Side-chain swaps in a minibinder against a GRAM domain protein

The target is a GRAM domain-containing protein from Bacillaceae, possibly just one domain of it. The site spans several strands and neighboring loops.

Target sequence: MELKQEEFLHGEYVILERRANLLINPKDYGLGRMKYNLQRKEAVGGKMYVTNYRLLFKPHLINRVKGLHSILLHNIQNARDSSFLFMRKMEVTANNLSYEFVVGKREELMRTIETAKRNITPQQKIELERQMHERTGGLDKFDTMDKAIKIFFNLI

Starting binder, 64 residues: DAEEERFYRGFARIFDSPADALRFVEDILRDTLEFNDDDDDDDEEIIRDLRIAVRILRRAVRSQ

Folding the sequences together gives this model.
């Protein structure tokens, strides 16, 4: 599934795309699962995009998790290869939350993310935050943890 | 064999049972095969590793 024109921020373009699986805890998405296994995860298939401004994940239409998942690059604290046994994984830490993706060519991904992140000026950070706030309807009223989940999950 | 033991020990930390692990891996493999970007080398490595994992996990499920 491709990104639609209206899903782009002003001046945004795709640098890299990859098929990936986002690993989620169903509890974080309000799916009502009891704490039966705290570390149980589900894998959501979709497309990952690195743009000049964002790390995006768009689930395939057949997945029960919907929407465009978005992280502003300047909010990424760390991206690292977190592969474990056969699982080729990348962990992205943003806003003190951890996101894991099953994805290939993680060195290229991490370098691309870091390079694009460095190119974002302080003035651009302000404008990008303004655009995201406008699109999300000002989610800054929510609690910090709930806000971070909604920003990642609901941003366009 | 030592590779299988290391694999199984690592997985026991994540999943309740070999059957749960198998379902998780099979879901990723199915998605990868269905939405593969042609002959992208990234997907080939993931597919190869996932097929090996499925084979090991199926053996573990049969042994239960």
């Amino acid at each position: 599934m491709e990104l639609k024109q209206e899903e782009f921020l002003h001046g945004e373009y795709v640098i890299l795309e990859r098929r990936a699986n986002l690993l989620i805890n169903p509890k974080d998405y309000g799916l009502g699962r009891m704490k039966y296994n705290l570390q149980r995860k589900e894998a959501v298939g979709g497309k990952m995009y690195v743009t000049n401004y964002r790390l995006l994940f768009k689930p395939h239409l057949i997945n029960r998790v919907k929407g465009l998942h978005s992280i502003l690059l300047h909010n990424i604290q760390n991206a690292r290869d977190s592969s474990f046994l056969f699982m080729r994984k990348m962990e992205v830490t943003a806003n003190n939350l951890s996101y894991e993706f099953v994805v290939g060519k993680r060195e290229e991904l991490m370098r691309t993310i870091e390079t694009a992140k460095r190119n974002i000026t302080p003035q651009q950070k302000i404008e990008l935050e303004r655009q995201m706030h406008e699109r999300t309807g000002g989610l800054d009223k929510f609690d910090t943890m709930d806000k971070a989940i909604k920003i990642f999950f609901n941003l366009i | 064999d030592a590779e299988e033991e290391r694999f199984y020990r690592g997985f026991a930390r994540i999943f309740d049972s070999p059957a749960d692990a198998l379902r998780f891996v099979e879901d990723i493999l199915r998605d990868t095969l269905e939405f593969n970007d042609d002959d992208d080398d990234d997907d080939e490595e993931i597919i190869r590793d996932l097929r090996i994992a499925v084979r090991i996990l199926r053996r573990a499920v049969r042994s239960q």

All structures and outcomes here come from comparing computer predictions, and none is measured. Swaps are always in the binder, and each variant is judged against the parent, the best design so far. The starting design has no reliably predicted pose.

Q: What does D31->W + A53->Y do?

A: Computed binding goes down. Large aromatics enter helices 2 and 3, but neither parent nor variant docks reliably, so contacts cannot explain why.

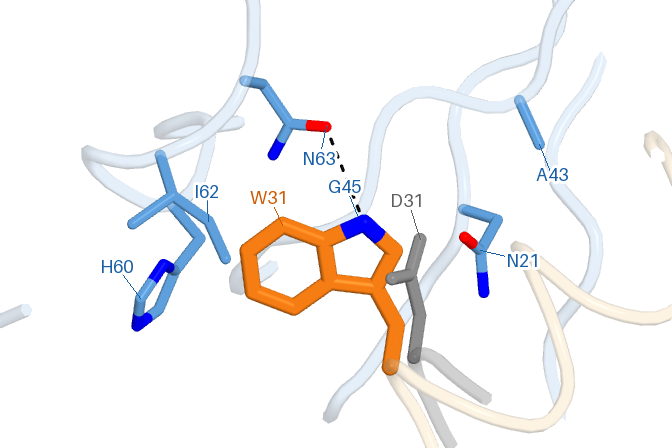
D31->W near target N21, A43 and H60, with the old side chain gray, the new one orange and target residues blue. Throughout, dashed lines are the polar contacts of just the one model drawn; the discussion ignores those that don't recur across predictions.

Q: How does F35->I + R48->S fare?

A: It is disfavored by the calculation. A loop loses an aromatic ring and helix 3 a positive charge, with the pose still uncertain.

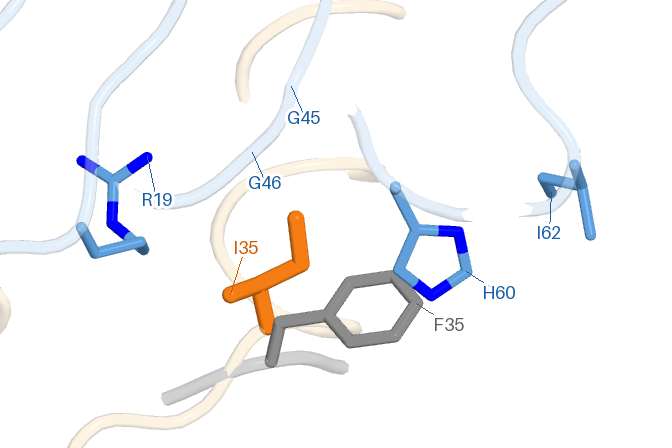
F35->I near target R19, H60 and I62.

Q: What about D42->E + I46->E + A53->V, all in helix 3?

A: Predicted affinity is about unchanged, so the parent stays. Contacts do emerge: E42 rests against target K105, E46 pairs with target R19 and meets R88, and V53 lies on target F86 and M87. Plausible contacts alone do not ensure a gain.

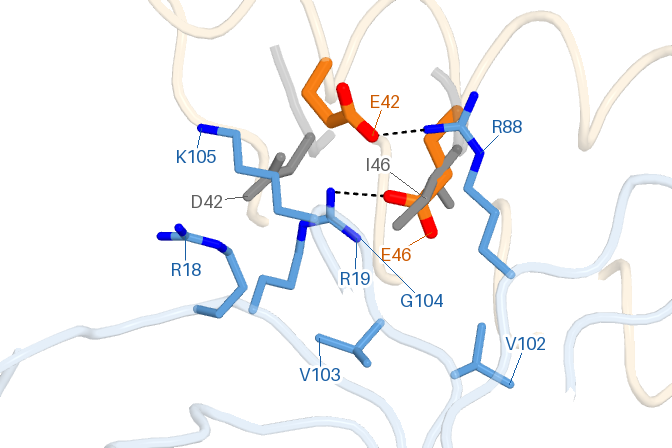
D42->E + I46->E near target R19, R88 and K105.

Q: What follows from D31->Y + D37->G + D49->Q?

A: Predicted affinity decreases. Helix 2, the following loop and helix 3 each lose an acid. That may suit a site with many basic residues poorly, but no dependable pose supports the idea.

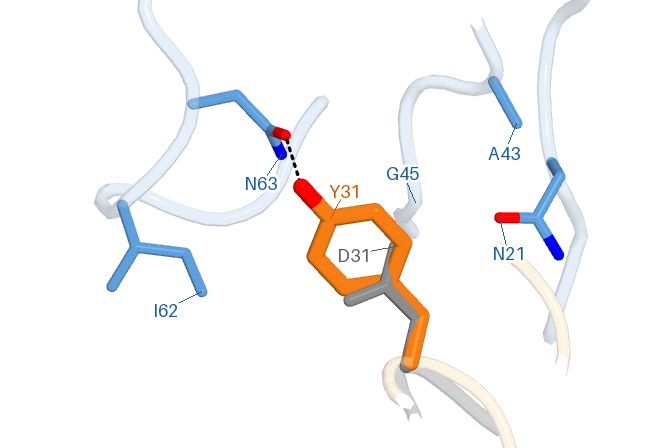
D31->Y near target N21, A43 and I62.

Q: And F15->I + D49->R?

A: This is predicted to destabilize the complex. The first loop loses a ring and a helix 3 charge is reversed. With docking unresolved, the cause is unknown.

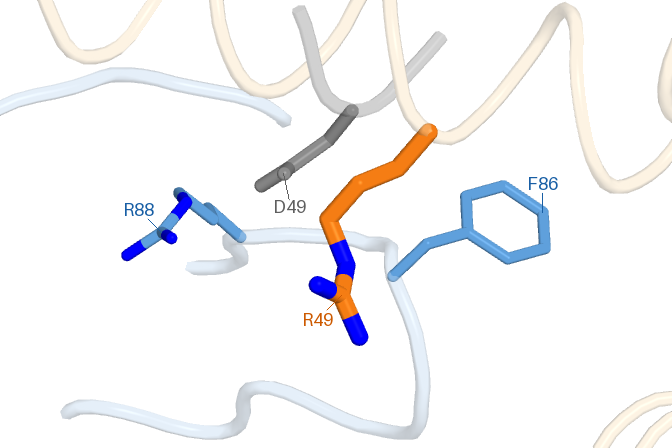
D49->R near target F86 and R88.

Q: What does D27->S + I46->A do?

A: Computed binding goes up, and this becomes the parent. A pose emerges in which S27 in helix 2 grazes target A43 and A46 in helix 3 grazes target R88. Smaller side chains may let the helices settle, though such light contacts explain little.

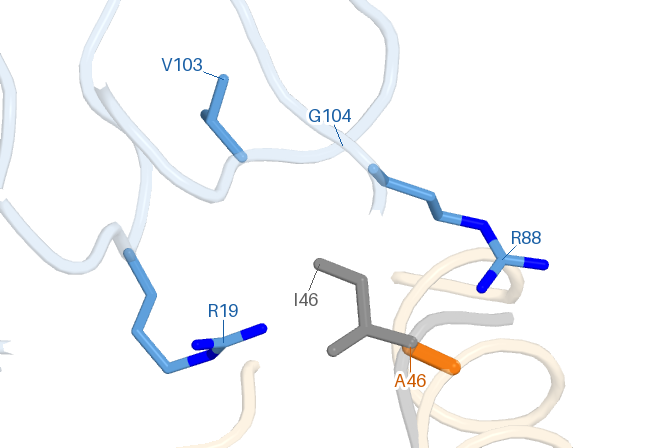
I46->A near target R19, R88 and V103.

Q: How does D16->Q + D20->E + I28->T compare?

A: Predicted affinity decreases sharply, and the pose becomes unreliable. In the parent, D16 in the first loop and D20 in helix 2 form salt bridges with target R40, while I28 in helix 2 sits on target A43, M87 and V102. Lost charge pairing or a polar threonine on that hydrophobic patch could be responsible.

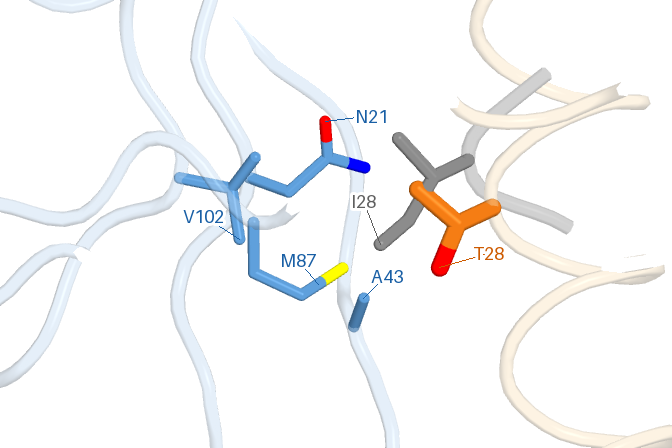
I28->T near target A43, M87 and V102.

Q: What happens with F7->H + F11->K + F35->M?

A: The calculation strongly disfavors it, and no clear pose survives. In the parent, helix 1 lays F7 on target L85 and F86 and F11 on target F86 and M87, while loop residue F35 meets target H60 and I62. Replacing all three rings probably costs too much nonpolar contact.

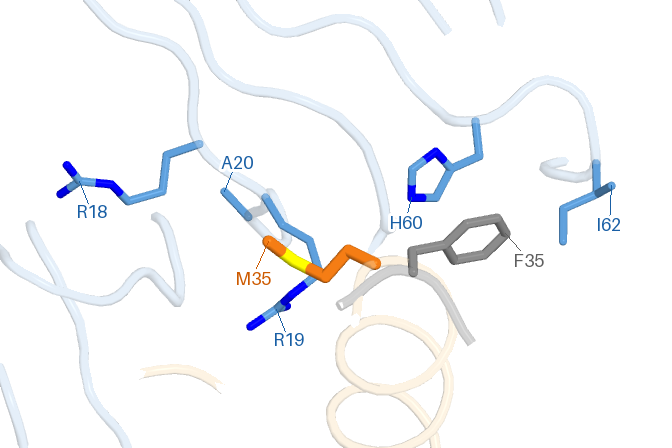
F35->M near target R19, H60 and I62, with the variant laid onto the earlier design's pose.

Q: What comes of D31->N + D39->L + A46->M?

A: Predicted affinity increases greatly, making this the parent. N31 in helix 2 keeps the hydrogen bond to target N21, adds one to the target A43 backbone and touches G45. Unlike aspartate, its amide can donate hydrogen bonds. Loop residue L39 brushes target R19, where D39 had no stable contact, and M46 lies more fully against target R88. Elsewhere, binder D40 gains a salt bridge to target R18. No single swap can take the credit.

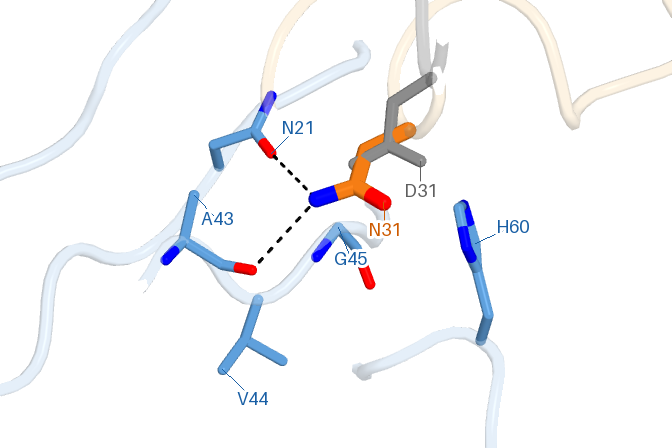
D31->N near target N21, A43 and G45.

Q: What does D16->P + D37->G + D42->E do?

A: Computed binding goes down. The loop swaps remove salt bridges from D16 to target R40 and D37 to target K47, plus D37's backbone hydrogen bond to target R19. In helix 3, E42 trades target R18 for R88 and R106. The lost loop interactions are a likely cost.

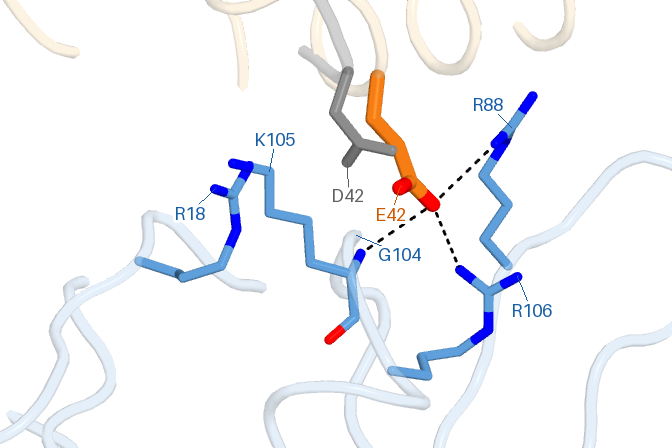
D42->E near target R18, R88 and R106.

Q: How does F15->Y + I28->L fare?

A: It is predicted to destabilize the complex severely. Loop position 15 only skims the target, at Q39 before and K41 after. L28 keeps target N21 and V102 but exchanges M87 for A43, and binder F35 loses target R19 and K47. Leucine's different branching may shift helix 2.

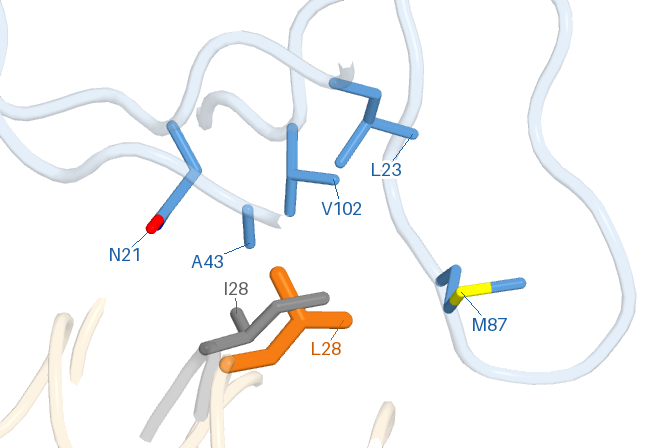
I28->L near target N21, A43, M87 and V102.

Q: What about F7->Q + I14->G in helix 1?

A: The calculation favors it, and it becomes the parent. Position 7 gives up target F86 and only grazes L85, while position 14 leaves target F84 and skims Q39. These losses do not explain a gain, but helix 2 may seat better: T32 gains a hydrogen bond to target N21, and E34 reaches target I62.

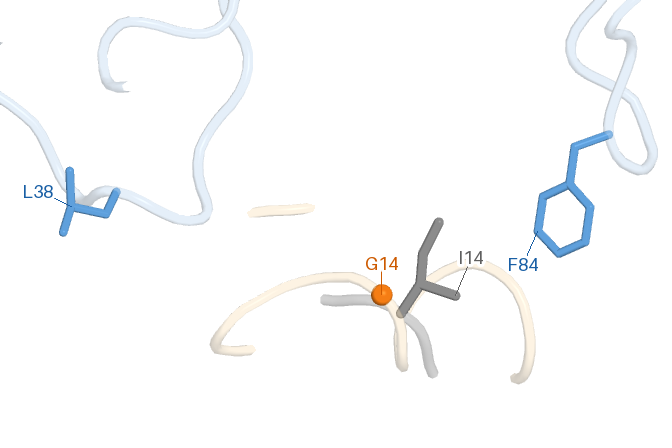
I14->G near target L38 and F84.

Q: What follows from D38->P + D42->E + D43->E?

A: Computed binding holds roughly steady, and the parent stays. Loop position 38 brushes target R19 either way. In helix 3, E42 again trades target R18 for R88 and R106, while E43 pairs with target R18 and R19. This basic patch seems to accept either acid length.

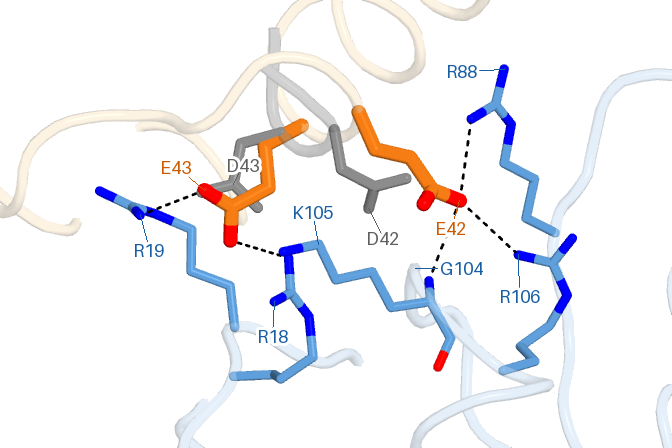
D42->E + D43->E near target R18, R19, R88 and R106.

Q: And V25->A + I28->L, both in helix 2?

A: Computed binding goes down steeply. A25 loses valine's contact with target F86. L28 keeps isoleucine's partners and adds target A43, yet binder T32 loses its hydrogen bonds to target R19 and N21. Both variants with L28 fare badly, which implicates leucine without isolating it.

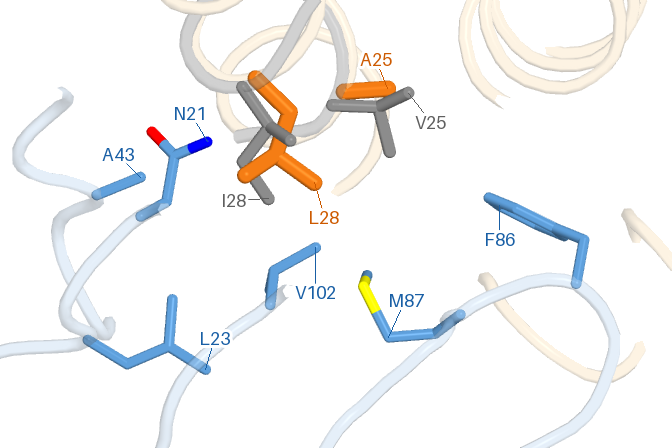
V25->A + I28->L near target F86, M87 and V102.

Q: What does D16->P + E26->Q + E34->S do?

A: Predicted affinity barely moves, so the parent is kept. Loop residue D16 now only skims target N37 and Q39, so proline forfeits little. In helix 2, position 26 has no lasting contact either way, and S34 exchanges target I62 for contact and a backbone hydrogen bond with H60.

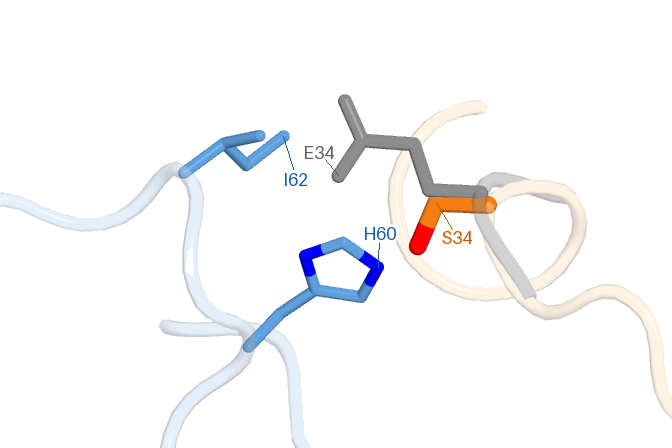
E34->S near target H60 and I62.

Q: How does D16->H + I28->E + E34->Y compare?

A: Predicted affinity decreases drastically, and docking becomes uncertain. Position 16 had only light contacts and E34 touched target I62, and both have just tolerated other swaps. The likeliest cause is a charge at position 28, where isoleucine lay against target M87 and V102.

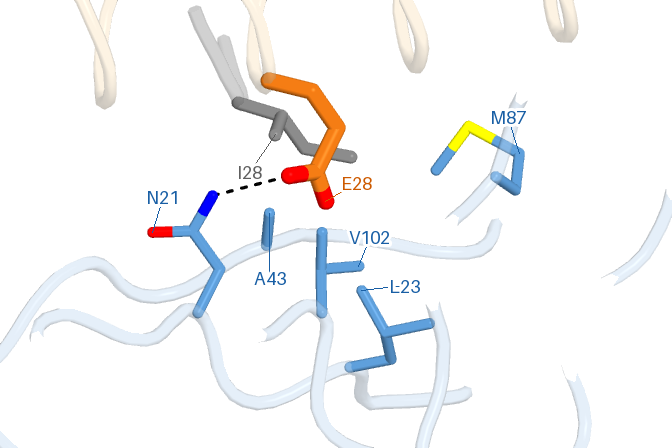
I28->E near target N21, M87 and V102.

The best design carries F7->Q + I14->G + D27->S + D31->N + D39->L + I46->M. It has a confidently modelled interface and far higher predicted affinity than the start.

Final binder: DAEEERQYRGFARGFDSPADALRFVESILRNTLEFNDDLDDDDEEMIRDLRIAVRILRRAVRSQ

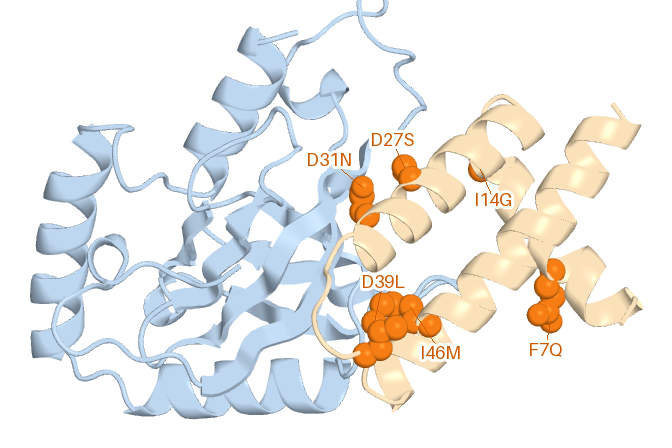
The whole final complex, with the target pale blue, the binder pale orange and side chains that differ from the start as orange spheres.

The predictions favor a hydrophobic core with polar and acidic partners alongside. Isoleucine at binder position 28 fits against target M87 and V102, while binder Y8, F11, V25 and L50 gather around target F86. Binder F35 lays its ring against target R19, K47 and H60. N31 and T32 supply hydrogen bonds to target N21, and M46 offers a long, flexible side chain to target R88. Acids at binder positions 37, 40, 42, 43 and 49 meet target K47, R18, K105 and R88.

Binder positions 16, 26, 34 and 38 appear tolerant in this design, and 7 and 14 need no large hydrophobe. The predictions argue against threonine, glutamate or leucine at 28, replacing the rings at 11 and 35, shrinking V25 and removing the acid at 37. Because every variant combines swaps, each of these preferences is an inference.